Fitting a helical minibinder to a DUF2124 protein

The site on this DUF2124 domain-containing protein from Methanobrevibacter posed a problem of mixed chemistry. Its aromatic rings and methionines offered greasy surface to cover, but charged side chains and backbone polar groups lay among them. A binder had to bury the first kind of surface without stranding the second.

Target sequence: MEDVSEFKGINGQLVSFKNEVEGADKITFIGSPGVCTPFAELLSYAVRNKENHFIPLLDIDDAHQFEFKPYGMVLKDEVSNPRDADVVVLLGGLTMPKYEVAFDDLNALIGDVLKEDGKIVGVCFMDMFAKAGWLDKVDFDSVIDASILGVVKK

Starting 90-residue minibinder: NSEDDEDLDRALYRAARSMLRDLKDVADDDARELARALEELLEENPGDRGANEIIAEAAAYLHMGIYFGDPEAFEIAVELAREVRERRRQ

Predicted starting complex, target first:
Amino acid sequence: MEDVSEFKGINGQLVSFKNEVEGADKITFIGSPGVCTPFAELLSYAVRNKENHFIPLLDIDDAHQFEFKPYGMVLKDEVSNPRDADVVVLLGGLTMPKYEVAFDDLNALIGDVLKEDGKIVGVCFMDMFAKAGWLDKVDFDSVIDASILGVVKK
Amino acid sequence: NSEDDEDLDRALYRAARSMLRDLKDVADDDARELARALEELLEENPGDRGANEIIAEAAAYLHMGIYFGDPEAFEIAVELAREVRERRRQ
């Protein structure tokens, strides 16, 4: 993957995300609960007019939909259907070694969730996906990687 | 532009506070102290959108630095906190 644009700060990260998912109606986030949840809340807020779901780790049966509130996005109490997503968003917290995510399981989950023409977008900090070796194992369409100087890879 | 400045300020404030609250119970003393300092800066002027954006970014890097054990991310959080303090002196 190559750097195709640059951004600064968390606001630049949110704008870049909006651009990467502009055409999508339904977005499903996959991330670590607790660690990734605040980032998913901010990202879904930037696209709050779309349908946003969150899957904790690889547990598709425990998916919940984000609901817009004036103070930010909040996960609803009821389990939701995260399937038929136009975009799957993988959050960098998934790469933490303690979760021991198997690529076969992850790619199977993505296949269950993502529409045939759907996009896979990664959002992380400090090259998390590259450092964990995920760029060769997951067919990302783009990765939004935040650092002092953020980049969008394609 | 669908970005409403007041709504975004509230979302940034909430996200920053949520991440900093999570960090108050971690074992690392330096991380807890920085999280507390960032929370104090956040509460000093909750309506300061420019500062809230920087504080939210600092909280994100601190959060990542602690959970991934990344000293570079921690140093970025320290530098962003310094930036907020300098902003407040002016």
């Amino acid at each position: 993957m190559e750097d195709v644009s640059e951004f600064k700060g968390i606001n630049g990260q949110l704008v870049s995300f909006k651009n990467e998912v502009e055409g999508a109606d339904k977005i499903t986030f996959i991330g670590s609960p607790g660690v990734c949840t605040p980032f998913a809340e901010l990202l879904s807020y930037a696209v709050r007019n779309k349908e946003n779901h969150f899957i904790p780790l690889l547990d598709i049966d425990d998916a919940h939909q984000f609901e817009f509130k004036p103070y930010g996005m909040v996960l609803k109490d009821e389990v939701s259907n995260p399937r038929d997503a136009d975009v799957v968003v993988l959050l960098g917290g998934l790469t933490m070694p303690k979760y021991e995510v198997a690529f076969d399981d992850l790619n199977a989950l993505i296949g269950d969730v993502l529409k045939e023409d759907g996009k896979i977008v990664g959002v992380c900090f400090m090259d998390m996906f590259a450092k964990a070796g995920w760029l060769d194992k997951v067919d990302f369409d783009s990765v939004i990687d935040a650092s002092i100087l953020g980049v969008v890879k394609k | 532009n669908s970005e409403d400045d007041e709504d975004l300020d509230r979302a940034l404030y909430r996200a920053a506070r949520s991440m900093l609250r999570d960090l108050k119970d971690v074992a690392d003393d330096d991380a807890r102290e920085l999280a507390r300092a960032l929370e104090e800066l956040l509460e000093e002027n909750p309506g300061d959108r420019g500062a809230n954006e920087i504080i939210a970014e600092a909280a994100a890097y601190l959060h990542m630095g602690i959970y991934f054990g990344d000293p570079e991310a921690f140093e970025i959080a320290v530098e962003l906190a310094r930036e907020v303090r300098e902003r407040r002196r002016q």

All structures and binding outcomes here were predicted by computer, not measured.

The binder began with helix 1 against the target's P38, E41, L42 and Y45, and helix 3 across the target's V35, F125, M126 and M128. Each mutant was built on the best design so far, the incumbent. Substitutions always refer to the binder.

Given L8N/A60E, the first mutant was expected to fall far short of the starting design in binding. It had no reliable docked structure. L8 had rested on the target's Y45, and A60 on the target's F39 and F125. Both substitutions put polar groups against aromatic surface, and burying a glutamate may have been especially costly.

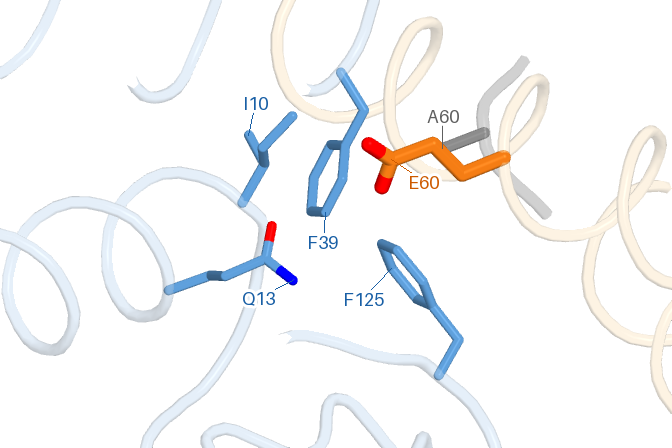
A60E near the target's I10, F39 and F125, with the old side chain gray, the new one orange and target residues blue. Only one of the repeated predictions is pictured each time, with dashes for its possible hydrogen bonds; the text follows the consensus of the predictions, so the two can differ.

For D7Q/L12M, the affinity prediction was an improvement over the incumbent. M12 kept leucine's contact with the target's L42 and also reached the target's I10. Q7 only grazed the target's Y45, where D7 had packed and made a backbone hydrogen bond, and A60 lost the target's F39. Methionine's flexible reach was a plausible source of the gain, though it was not isolated. Both substitutions were carried forward.

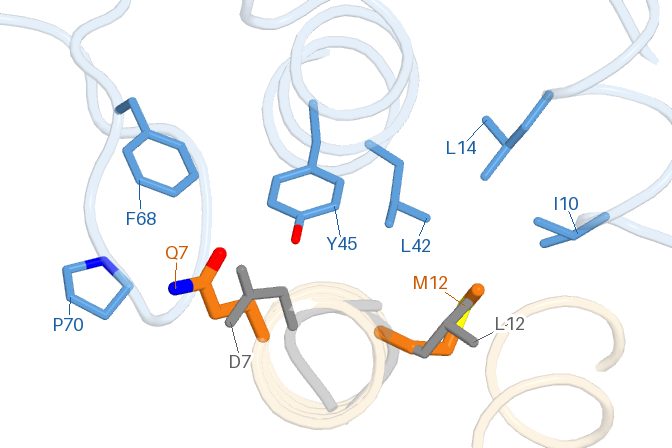
D7Q/L12M with the target's I10, L42 and Y45.

Taken as a pair, M64V/D70I appeared binding-neutral in the model. V64 kept methionine's contacts with the target's F125 and M128 and added M126. I70 gave up a salt bridge to the target's K131 and settled against M126 instead. Either that bridge mattered little or new packing offset its loss. The incumbent stayed.

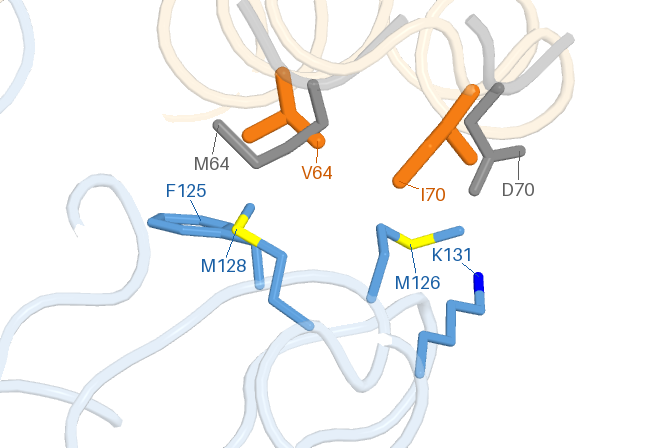
M64V/D70I beside the target's F125, M126, M128 and K131.

Relative to the incumbent, R10K/D70E made the predicted interaction neither stronger nor weaker. K10 lay against the target's Y71, which arginine had only brushed. E70 retained the bridge to the target's K131 and reached M126 and M128, but binder residues E72 and I76 came off the target's M126. These charge-preserving swaps seemed merely to redistribute contacts, and neither was kept.

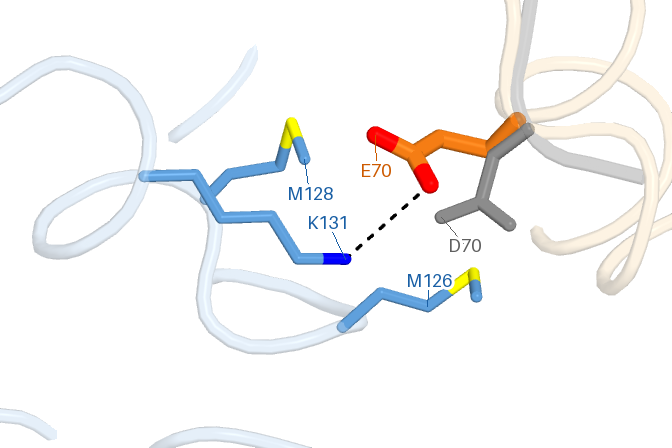
D70E with the target's M126, M128 and K131.

A11L/Y67I/E72Y was flagged as probably looser than the incumbent in the prediction. L11 added the target's G72 to its contact with Y45, while the binder's R14 lost a hydrogen bond to the target's M73 backbone. I67 held the target's M96 but lost V35, and Y72 sat on the target's M126 as glutamate had. Extra bulk at 11 may have displaced R14, though the shorter residue at 67 could also have hurt.

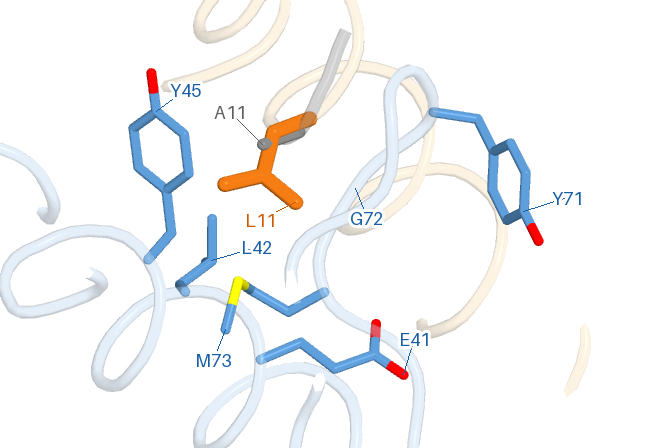
A11L among the target's Y45, G72 and M73.

After Q7E/A60G/D70K, the computed affinity was far lower, and no binding arrangement could be trusted. Glycine removed the methyl group touching the target's F125 and tends to destabilize helices. Lysine put a positive charge where aspartate had paired with the target's K131. Either could have been damaging, as could the new charge at the marginal position 7.

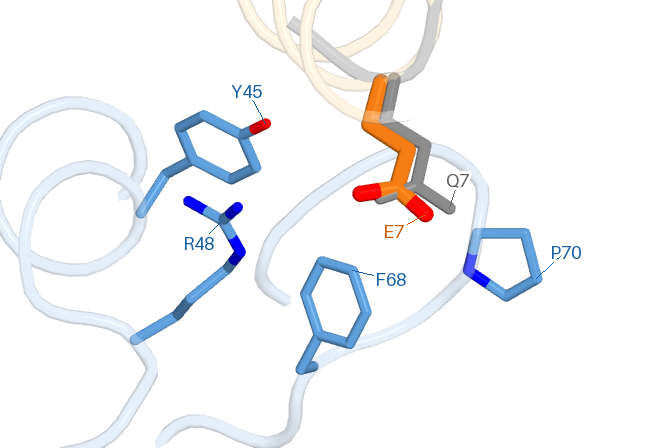
Q7E near the target's Y45, R48, F68 and P70.

Given E39A/Y61R/H63N, the mutant was expected to bind less well than the incumbent. Binder position 39 had no lasting contact either way. R61 kept the target's F125 but traded M126 for packing and a backbone hydrogen bond at A146. N63 bonded to the backbone of the target's V35, a residue histidine had packed against. The new hydrogen bonds apparently did not repay the loss of two rings.

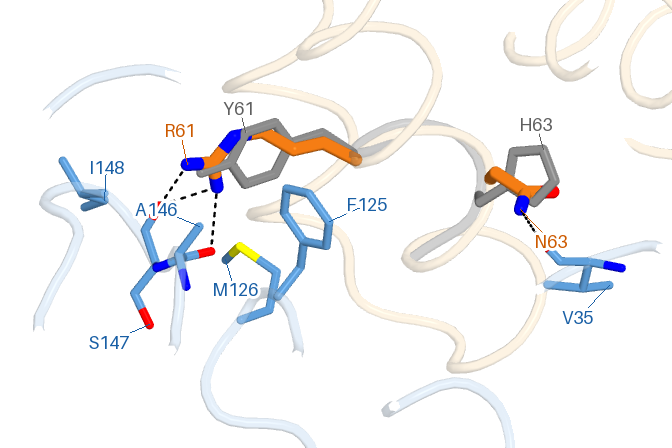
Y61R/H63N with the target's V35, F125, M126 and A146.

The affinity forecast for M19H/D22Q was a decline from the incumbent. Methionine had spanned the target's P38 and F39, whereas the more polar histidine touched only P38. Q22, replacing an aspartate that scarcely met the target, bonded to the target's G34 backbone. Again, a hydrogen bond seemed poor compensation for hydrophobic contact.

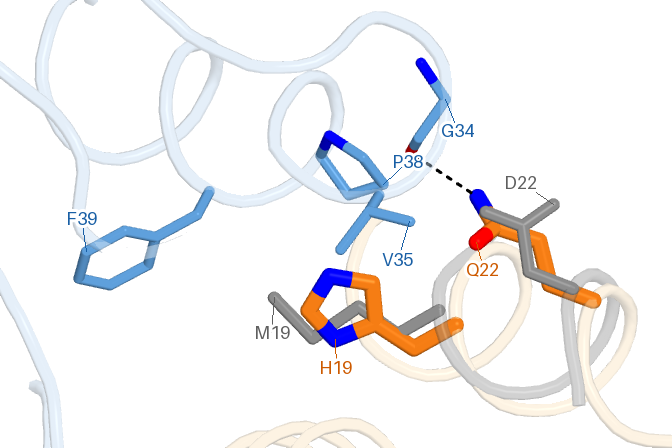
M19H/D22Q beside the target's G34, P38 and F39.

Taken together, R14H/A60Y appeared to disfavor modelled binding. H14 still touched the target's Y71, but the salt bridge to the target's E41 became a hydrogen bond, and the bond to its M73 backbone vanished. Histidine lacks arginine's reach and dependable charge. Y60, for all its size, contacted only the target's F125, just as alanine had.

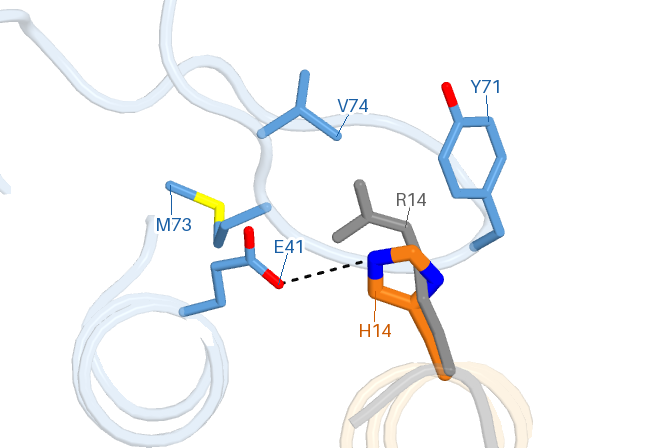
R14H with the target's E41, Y71 and M73.

Relative to the incumbent, A60I/M64I/F68Y made the predicted interaction stronger. I60 touched both F39 and F125 on the target, and I64 added the target's M126 to F125 and M128. Y68 kept phenylalanine's packing on the target's T95, M96 and M128, added P97, and hydrogen-bonded to T95 and the backbones of G92 and M96. Here polar contacts came with packing preserved, which likely helped, although the credit could not be divided. All three substitutions were carried forward.

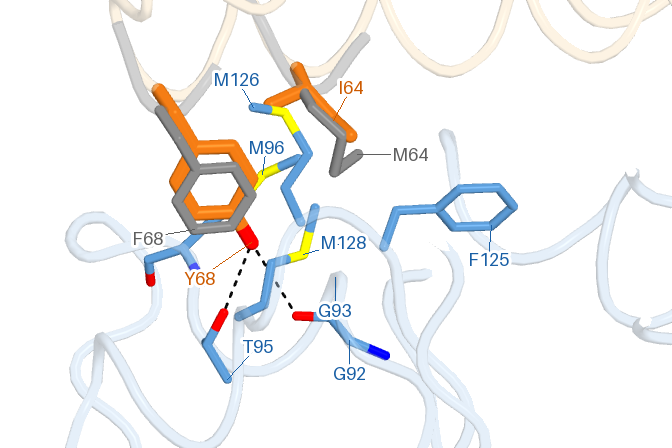
F68Y and M64I with the target's G92, T95, M96, F125 and M128.

S18D/E57H/Y68E was flagged as probably far looser than the incumbent, with no dependable complex predicted. S18 had touched the target's P38, and E57 the target's I10. Glutamate at 68 removed the ring behind an extensive set of contacts, while aspartate at 18 may have been repelled by the target's nearby E41.

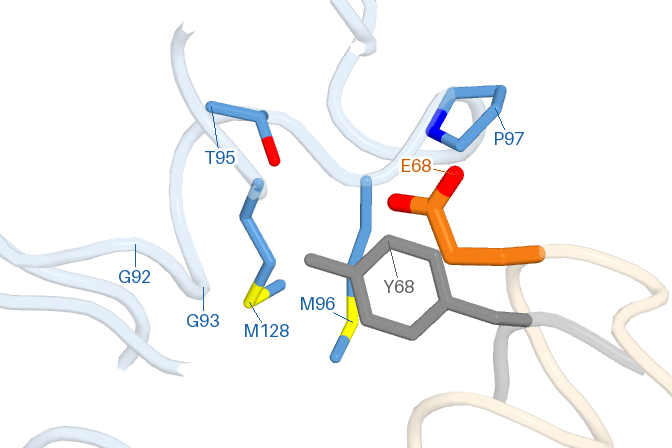
Y68E beside the target's G92, T95, M96, P97 and M128.

After E57L/I60Y/I76L, the modelled affinity was far lower. L57 left the target's I10 for F125 and I148, and L76 packed against the target's M126 and I148, where isoleucine had made only glancing contact. Y60 lost the target's F39, and the binder's I64 slipped off the target's F125. Both mutants with tyrosine at 60 had now fared worse, suggesting that the ring fitted poorly, though it was never tested alone.

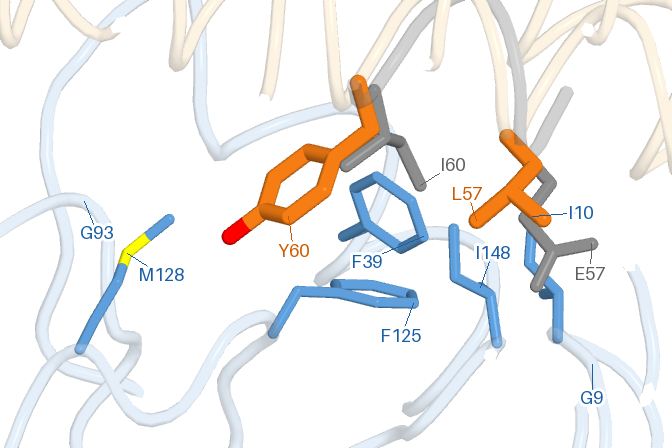
I60Y/E57L among the target's I10, F39, F125 and I148.

Given L8F/S18K, the mutant was expected to surpass the incumbent in binding. F8 kept leucine's contact with the target's Y45, added a backbone hydrogen bond to it and reached the target's L14. K18 stayed on the target's P38 and formed a salt bridge with its E41. Together these apparently outweighed losses nearby, including a bridge from the binder's D4 to the target's R48. Both substitutions were carried forward.

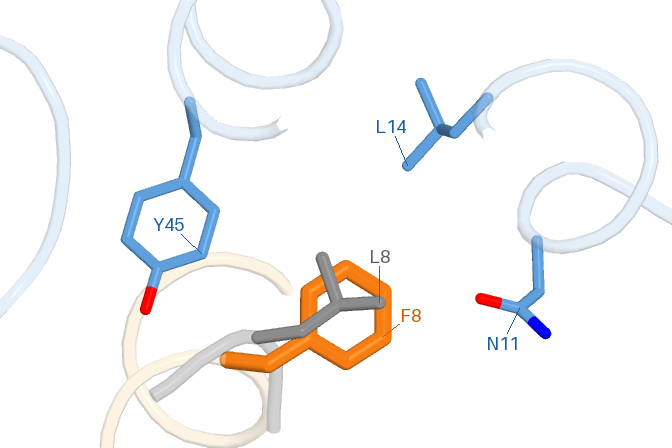
L8F with the target's N11, L14 and Y45.

For D22H/A56K, the affinity prediction was a steep decline from the incumbent. H22 only skimmed the target's V35, where aspartate had no stable contact. A56 had grazed the target's I10, and K56 did little more, brushing I10, F39 and L42. These contacts did not explain so large a drop, though a charge beside hydrophobic residues may have been costly.

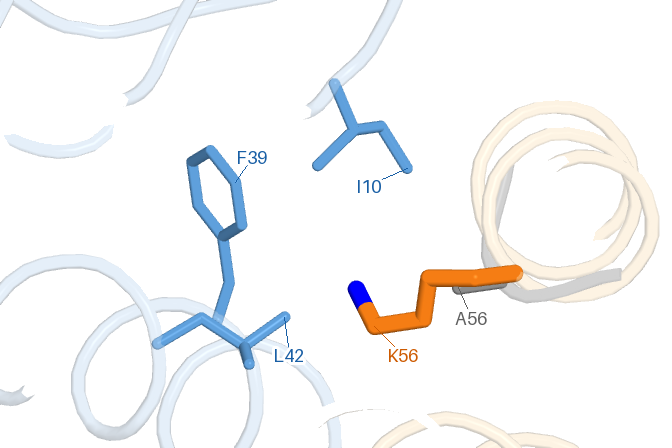
A56K near the target's I10, F39 and L42.

Taken jointly, A15P/Y67D appeared to weaken predicted binding. P15 added the target's P38 to alanine's contact with L42, but proline lacks the backbone NH that a helix needs. D67 remained on the target's M96, offering a charge in place of a ring, and the binder's I64 lost the target's M126. Either substitution could have been responsible.

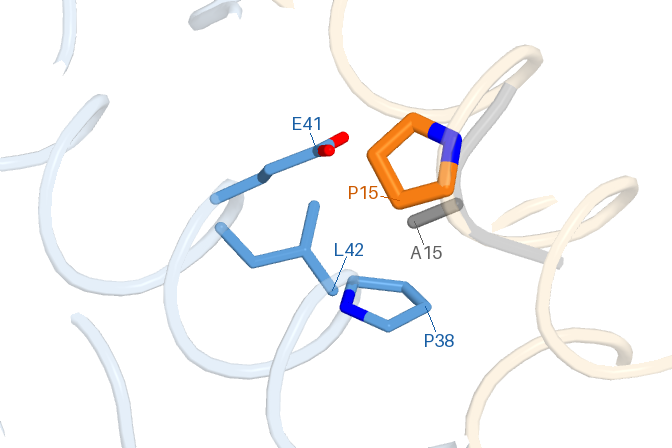
A15P beside the target's P38, E41 and L42.

The best design overall therefore carried D7Q/L8F/L12M/S18K/A60I/M64I/F68Y. It was predicted to bind far better than the starting design, through a confidently modelled interface.

Final sequence: NSEDDEQFDRAMYRAARKMLRDLKDVADDDARELARALEELLEENPGDRGANEIIAEAAIYLHIGIYYGDPEAFEIAVELAREVRERRRQ

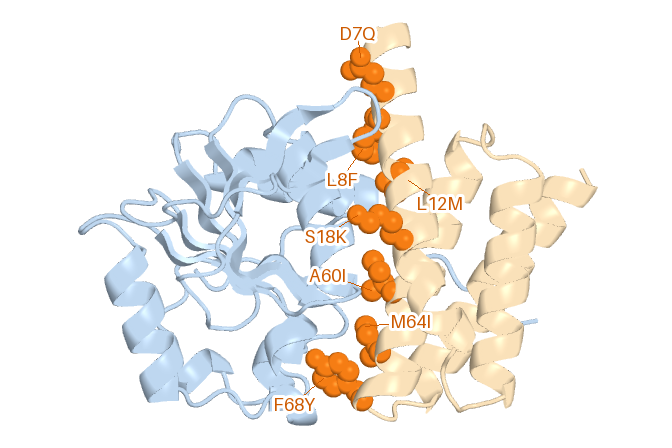
The final complex, with the target pale blue, the binder pale orange and side chains that differ from the start as orange spheres.

Substitutions always came in groups, so preferences at single positions remained inferences. On binder helix 1, the predictions favored an aromatic ring at 8 against the target's L14 and Y45, and methionines at 12 and 19 covering the target's I10, L42, P38 and F39. They also favored alanines at 11 and 15, and long positive side chains at 14 and 18 facing the target's E41.

On helix 3, they favored isoleucines at 60 and 64 over the target's F39, F125 and methionines, rings at 61, 63 and 67, and a tyrosine at 68 that both packed and hydrogen-bonded around the target's T95. Binder position 70 accepted either an acid or a hydrophobe. The predictions argued against glycine, glutamate or tyrosine at 60, charges at 56, 67 or 68, proline within helix 1, and giving up hydrophobic packing to gain a hydrogen bond.